# A two-helix minibinder against a SnoaL-like protein

Our target was a SnoaL-like domain-containing protein from Bacillota.

Target sequence: MLTKLPQPVDAFFHAANGPDPDAFIANFTNNAILIDGAHEYSGINAIKEWSETDVFAAKVKYEVTNTVQRNQEIVVTARVDGNFDKTGLPDPLMLDHHFIIKEGKISRLTVQISKTSN

Starting binder: NNETIEELERKIEIIEAIFFFLLRLHRYLKKLAEEKGSKEAEELIEILRPILKEVMKMLMEAIKEANKKKEEEANQ

Computed backbone of the complex, before any changes:
Amino acid sequence: MLTKLPQPVDAFFHAANGPDPDAFIANFTNNAILIDGAHEYSGINAIKEWSETDVFAAKVKYEVTNTVQRNQEIVVTARVDGNFDKTGLPDPLMLDHHFIIKEGKISRLTVQISKTSN
Amino acid sequence: NNETIEELERKIEIIEAIFFFLLRLHRYLKKLAEEKGSKEAEELIEILRPILKEVMKMLMEAIKEANKKKEEEANQ
Repeated sequence: MLTKLPQPVDAFFHAANGPDPDAFIANFTNNAILIDGAHEYSGINAIKEWSETDVFAAKVKYEVTNTVQRNQEIVVTARVDGNFDKTGLPDPLMLDHHFIIKEGKISRLTVQISKTSN
Repeated sequence: NNETIEELERKIEIIEAIFFFLLRLHRYLKKLAEEKGSKEAEELIEILRPILKEVMKMLMEAIKEANKKKEEEANQ
């Protein structure tokens, strides 16, 4: 059980909350894959574009509530809020972030409605 | 219900994918209504709103059922 987040994962949330877009994208490998719900963003440029709308323009804030290591993944549950349309979303919005780390950077991130907070 | 944990997890995956597709559609329609004044988009938004709520309810219920079954198997 993790007591502290690995550096790129901690830096991810810190940069998102800053906000600091340059520091945010620096945490990913060039060929990283982000899956946000059912949509795949492949490569650092696509992830940067995703972050511009879905993180920074929406002024999203993350509050980490739980961290678990499962096999090769680090699963971080965070409460997510911001200036986005809340229609159909649960309140609070709890998302599970499944990180795979390679060479000290995020190589894969999958974001899903939390399965562990029910 | 006789669904296995694997079957429930696949069901969750499908429902969640449907939910996020509908959410993206809803956001696109709101953009059309705001930017283009589309009356068709406004009508679709109102149809989609209760569907989004019902699909999220289905998702949360499926998650709850899967967690319950995992707890039952862990206690055996």

Every structure and outcome here was computed rather than measured, with each substitution judged by how the predicted interface responded.

## The contacts around target K115 and T87

We began with H26G and N67R. Once these were made, the predicted interaction was severely undermined relative to the starting design, our current lead. Binder H26, on the first helix, had rested against target T87, while N67, on the second, had hydrogen-bonded to the backbone of target K115. The mutant could not be placed reliably. Glycine removes a side chain and tends to weaken a helix, and arginine brings positive charge near a lysine, so either could have been responsible.

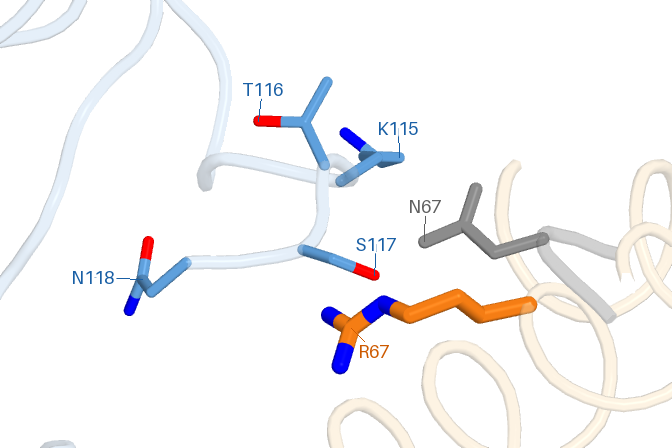
N67R beside target K115, T116, S117 and N118, with the old side chain in gray, the new one in orange and target residues in blue. In every panel, a dashed line is a polar contact in that particular model; the text goes by what most predictions agree on, which may be fewer bonds.

Next came N1S, I5V, E16N and E42A on the binder, and predicted binding fell far below the current lead. Only E16, on the first helix, had been in steady contact. It lay against target Q112 and I113, hydrogen-bonded to the I113 backbone and formed a salt bridge with K115. Asparagine is shorter and uncharged, but with four substitutions and no dependable pose, we could not assign the loss to it.

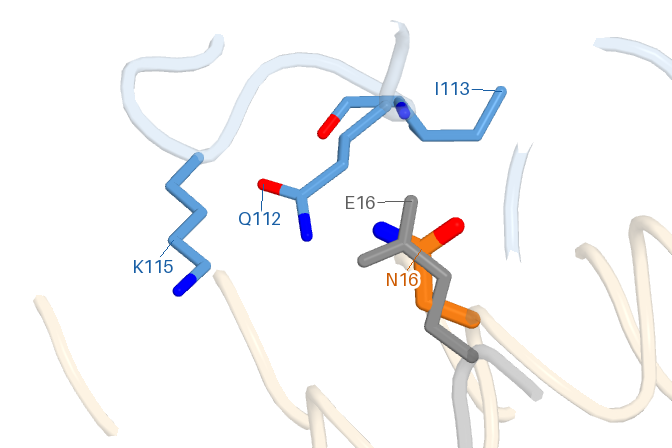
E16N with target Q112, I113 and K115.

F19K, on its own, greatly destabilized the modelled complex. Binder F19 had lain against G88 and L89 in a target loop, and with lysine there no convincing pose emerged. That patch probably needs a broad nonpolar partner, and offers little to offset burying a charge.

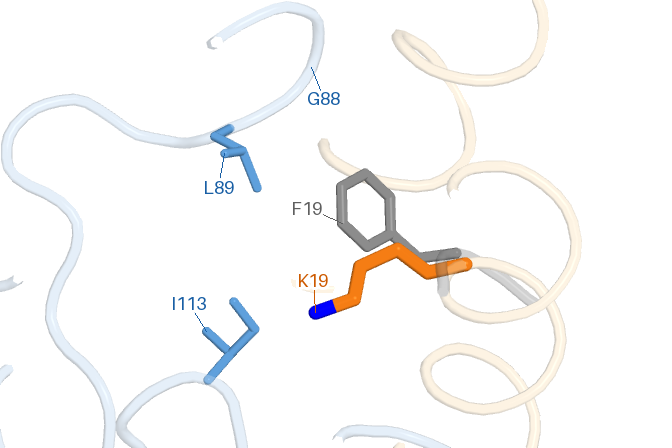
F19K laid onto the earlier design's pose, with target G88, L89 and I113.

Grafting I63W onto the current lead loosened its predicted grip drastically. Binder I63, on the second helix, had fitted against target K115 and N118, whereas the tryptophan mutant found no clear placement. Both side chains are hydrophobic, so the likely problem was the size or shape of the rigid indole ring.

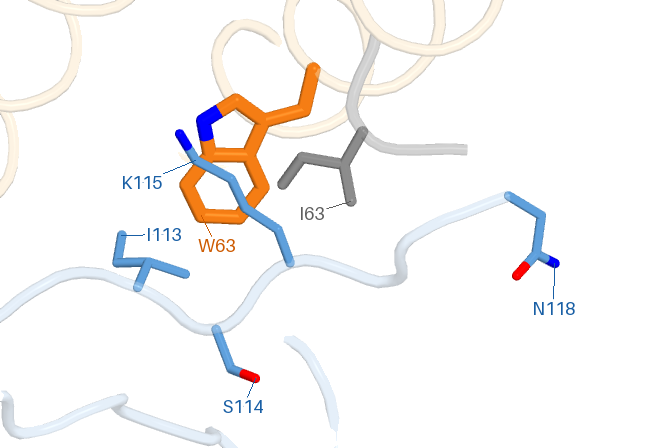
I63W with target I113, S114, K115 and N118.

Here is what H26Y and L52F did: they sharply lowered predicted affinity. Binder H26 had sat against target T87, and L52, on the second helix, had just grazed T87 and G88. Two larger rings may have crowded that loop, although the pose was too uncertain to show it.

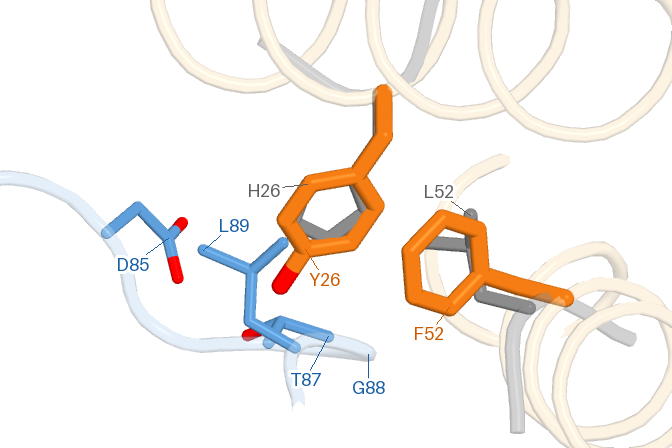
H26Y and L52F laid onto the earlier design's pose, with target D85, T87, G88 and L89.

## The edges of the interface and target D85

Under A17N and M60E, the predicted interface became much weaker. On the first helix, N17 pressed against target A38, which alanine had only brushed, and L23 gained contact with target L89. On the second, M60 had lightly touched target I113 and N118, whereas E60 skimmed P90, and binder M56 lost its contact with I113. A charge near this nonpolar patch may have disturbed the packing, but the two substitutions were never separated.

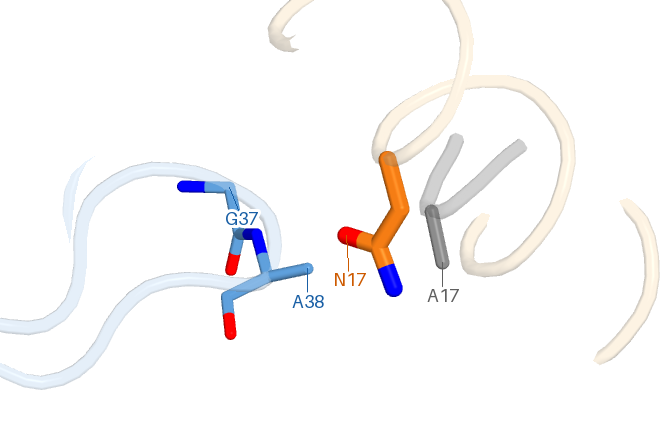
A17N with target G37 and A38.

Once L29A was made, the predicted interaction was strengthened, and this mutant became the current lead. Neither leucine nor alanine at this position on the first helix touched the target steadily, so the contacts do not explain the gain.

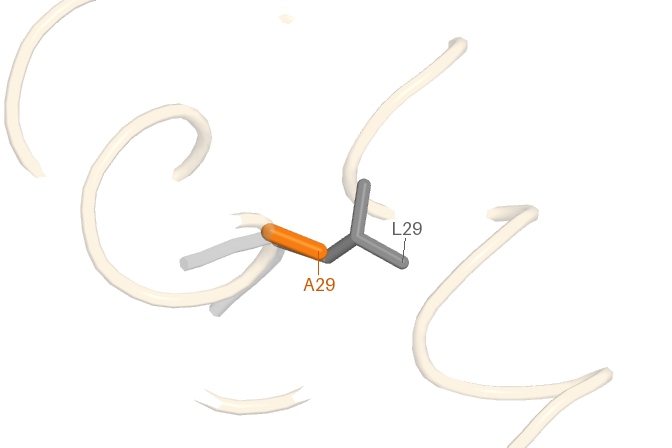
L29A, with no target residue close enough to be drawn.

Then we had E16N and L23Y on the binder, and predicted binding rose above the current lead. L23, on the first helix, had scarcely reached target T87 and L89. Tyrosine packed against target D85 and L89 and hydrogen-bonded to the D85 backbone, a plausible fit for a ring with a polar tip. N16 gave up the glutamate's hydrogen bond and salt bridge, only brushing target A38 and I113.

Other contacts shifted too. Binder E9 now formed a salt bridge with target K115, R24 hydrogen-bonded to the target G37 backbone, and H26 to target D85. Binder I12 and K30 lost their packing against target K115 and D85, respectively. Tyrosine was the tempting explanation, but it was not tested alone. We did learn that E16 was dispensable in this setting, and both substitutions joined L29A in the current lead.

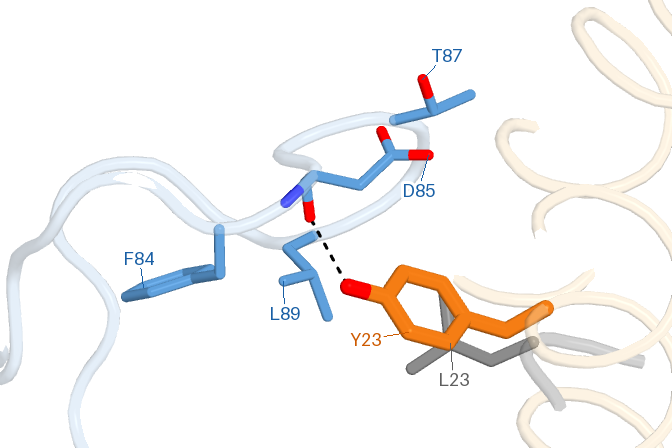
L23Y with target F84, D85, T87 and L89.

## The central face, from target G37 to P90

The combination of E9S, R49Q, L52Y and M56Q strongly destabilized the modelled complex, leaving no trustworthy pose. In the current lead, E9 paired with target K115, R49 and L52 leaned on target T87, and M56 covered target G88, P90 and I113. Losing the salt bridge could have mattered, as could placing polar glutamine on a patch suited to methionine.

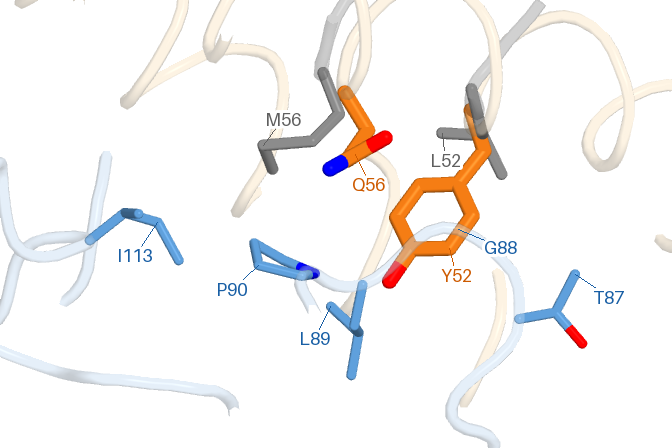
M56Q and L52Y with target T87, G88, L89, P90 and I113.

Grafting F20H and Y23N onto the current lead greatly loosened its predicted grip, and the binder's position became uncertain. F20, on the first helix, had packed against target G37 and I113, while Y23 had engaged target D85 and L89. Both replacements are smaller and more polar, so they probably supplied too little nonpolar surface, and asparagine lacks tyrosine's reach.

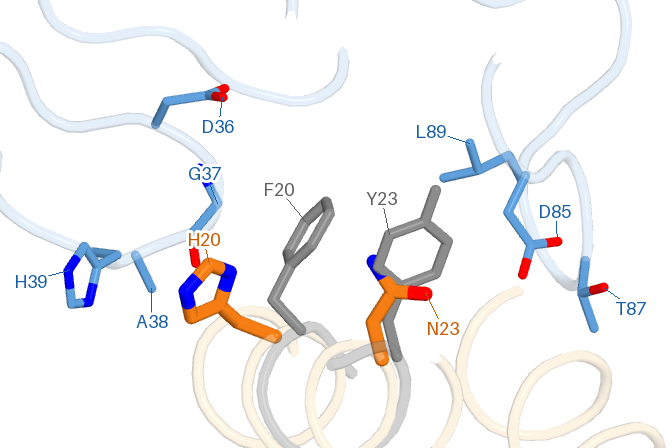
F20H and Y23N laid onto the earlier design's pose, with target D36, G37, A38, H39, D85, T87 and L89.

As for E9K, F19S, H26N and L52F, they cut predicted affinity steeply, and no reliable pose remained. Binder E9 had paired with target K115, which a lysine would tend to repel. F19 had covered target G88 and L89, H26 had contacted target D85 and T87, and L52 had also met T87. Losing the F19 ring echoed F19K, but any of the four could have contributed.

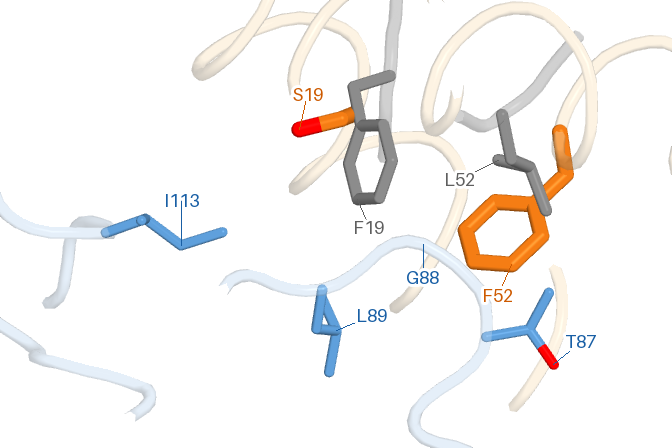
F19S and L52F with target T87, G88, L89 and I113.

Under F20S, K30R, R49Y and M56H, the predicted interface became far weaker, with no settled placement. Binder K30 had formed a salt bridge with target D85, and R49 had rested on target T87. Arginine at least kept the charge at position 30. I would sooner suspect the polar replacements for F20 and M56, which had both packed against target I113, though neither was isolated.

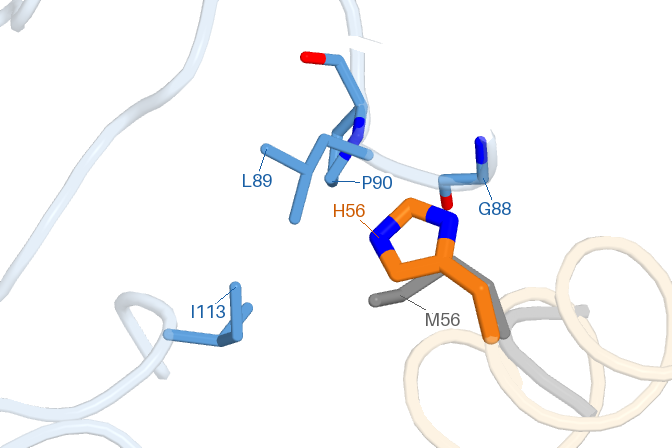
M56H laid onto the earlier design's pose, with target G88, L89, P90 and I113.

Once F19Y, F20Y, R27K and I63L were made, the predicted interaction was badly undermined and the pose became unreliable. These look like conservative changes. But binder F19 had faced target G88 and L89, and F20 had faced target G37 and I113, where added hydroxyls might lack room or partners. Leucine changed the branching of I63, which had lain against target K115, and lysine replaced an R27 that only grazed target D54 and D85. The culprit remained unclear.

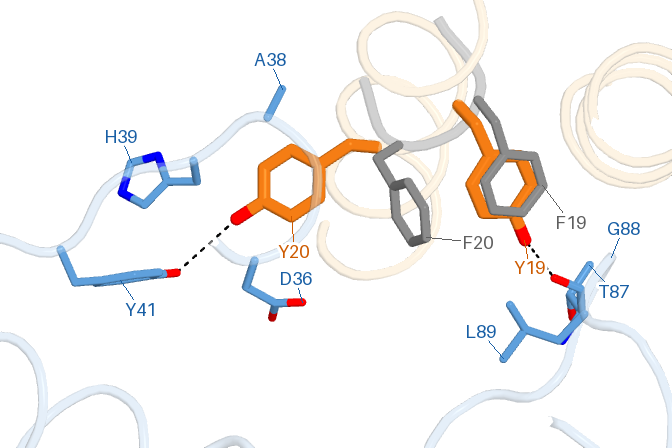
F20Y and F19Y with target D36, A38, H39, Y41, T87, G88 and L89.

## The polar rim: target D54, Q112 and K115

With R27F alone on the binder, predicted binding was down against the current lead. The arginine, on the first helix, had made only slight contact with target D54 and D85. Phenylalanine made no steady contact, and binder R24 lost its hydrogen bond to the target G37 backbone. A positive charge near two aspartates may have been useful even without close packing.

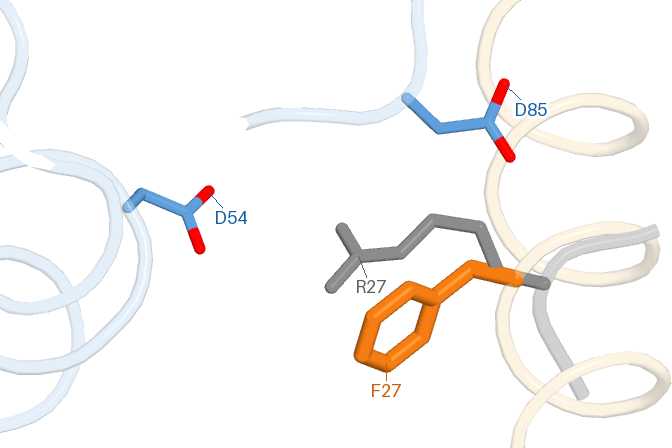
R27F with target D54 and D85.

Together, I12F and L52N heavily destabilized the modelled complex. Binder I12 had hardly touched target K115, whereas F12 packed against both Q112 and K115. Binder N16 gained contact with target Q112 and a hydrogen bond to the I113 backbone, and A17 settled against target A38. On the other side of the ledger, N52 lost leucine's contact with target T87, and R24 lost its bond to the target G37 backbone. Those losses may have outweighed the gains, or the new ring may have fitted poorly. Added contacts did not guarantee a better prediction.

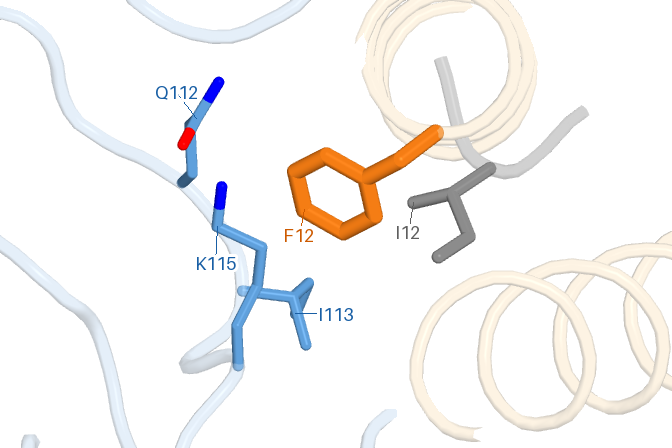
I12F with target Q112, I113 and K115.

Grafting N1S, E13N, A17D and A66Y onto the current lead improved its predicted grip, and all four were carried forward. Position 1 stayed clear of the target. On the first helix, N13 hydrogen-bonded to target Q112, where glutamate had made no steady contact, and D17 packed against target A38, which alanine had merely brushed. On the second, Y66 reached target K115 as alanine had not, plausibly by laying its ring along the lysine's hydrocarbon stem. Binder I12 also regained its packing on K115, while N16 packed against target Q112 and bonded to the I113 backbone. The benefit could not be assigned to any one substitution.

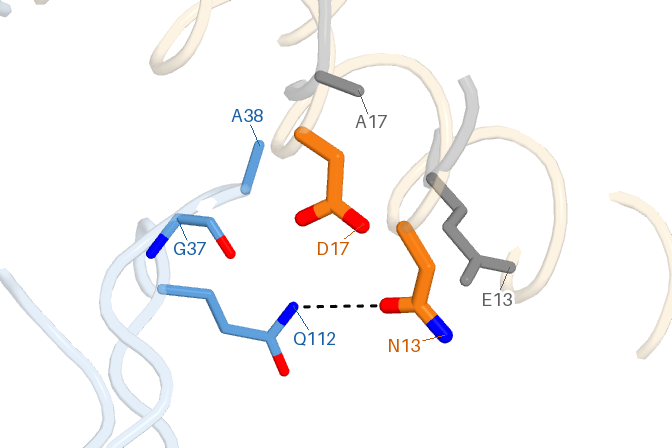
A17D and E13N with target G37, A38 and Q112.

## What this target asks of a binder

That mutant was the best overall, with a confidently modelled interface and predicted binding far better than at the start. It carried N1S, E13N, E16N, A17D, L23Y, L29A and A66Y.

Final binder: SNETIEELERKINIINDIFFFLYRLHRYAKKLAEEKGSKEAEELIEILRPILKEVMKMLMEAIKEYNKKKEEEANQ

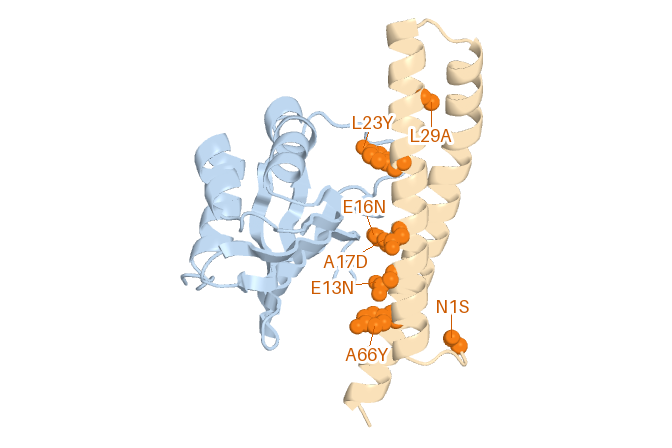
The whole final complex, with the target in pale blue, the binder in pale orange and the side chains that differ from the start as orange spheres.

The predictions favor a nonpolar center. Binder F19 and F20, with L52, M56 and L59, covered target G37, the T87 to P90 loop and I113. Binder Y23 combined ring packing on target L89 with a hydrogen bond to the D85 backbone, and H26 rested on target T87.

Around that center, they favor positive side chains facing the target's aspartates: in the final model, R24 paired with D36, R27 with D54 and K30 with D85. Short amides suited the target's Q112 and I113 strand, where binder N13 and N16 made hydrogen bonds, while D17 rested on nearby A38. Target K115 was met by packing from binder I12, I63 and Y66 and a backbone hydrogen bond from N67. Away from the interface, alanine was preferred to leucine at binder position 29.

The clearest things to avoid, each tested alone, were lysine at binder position 19, tryptophan at 63 and phenylalanine at 27. Mutants with more polar residues at 20 or 56, or with any of the replacements tried at 26 or 52, also fared poorly in the predictions, but they always carried other substitutions, so those warnings are less certain.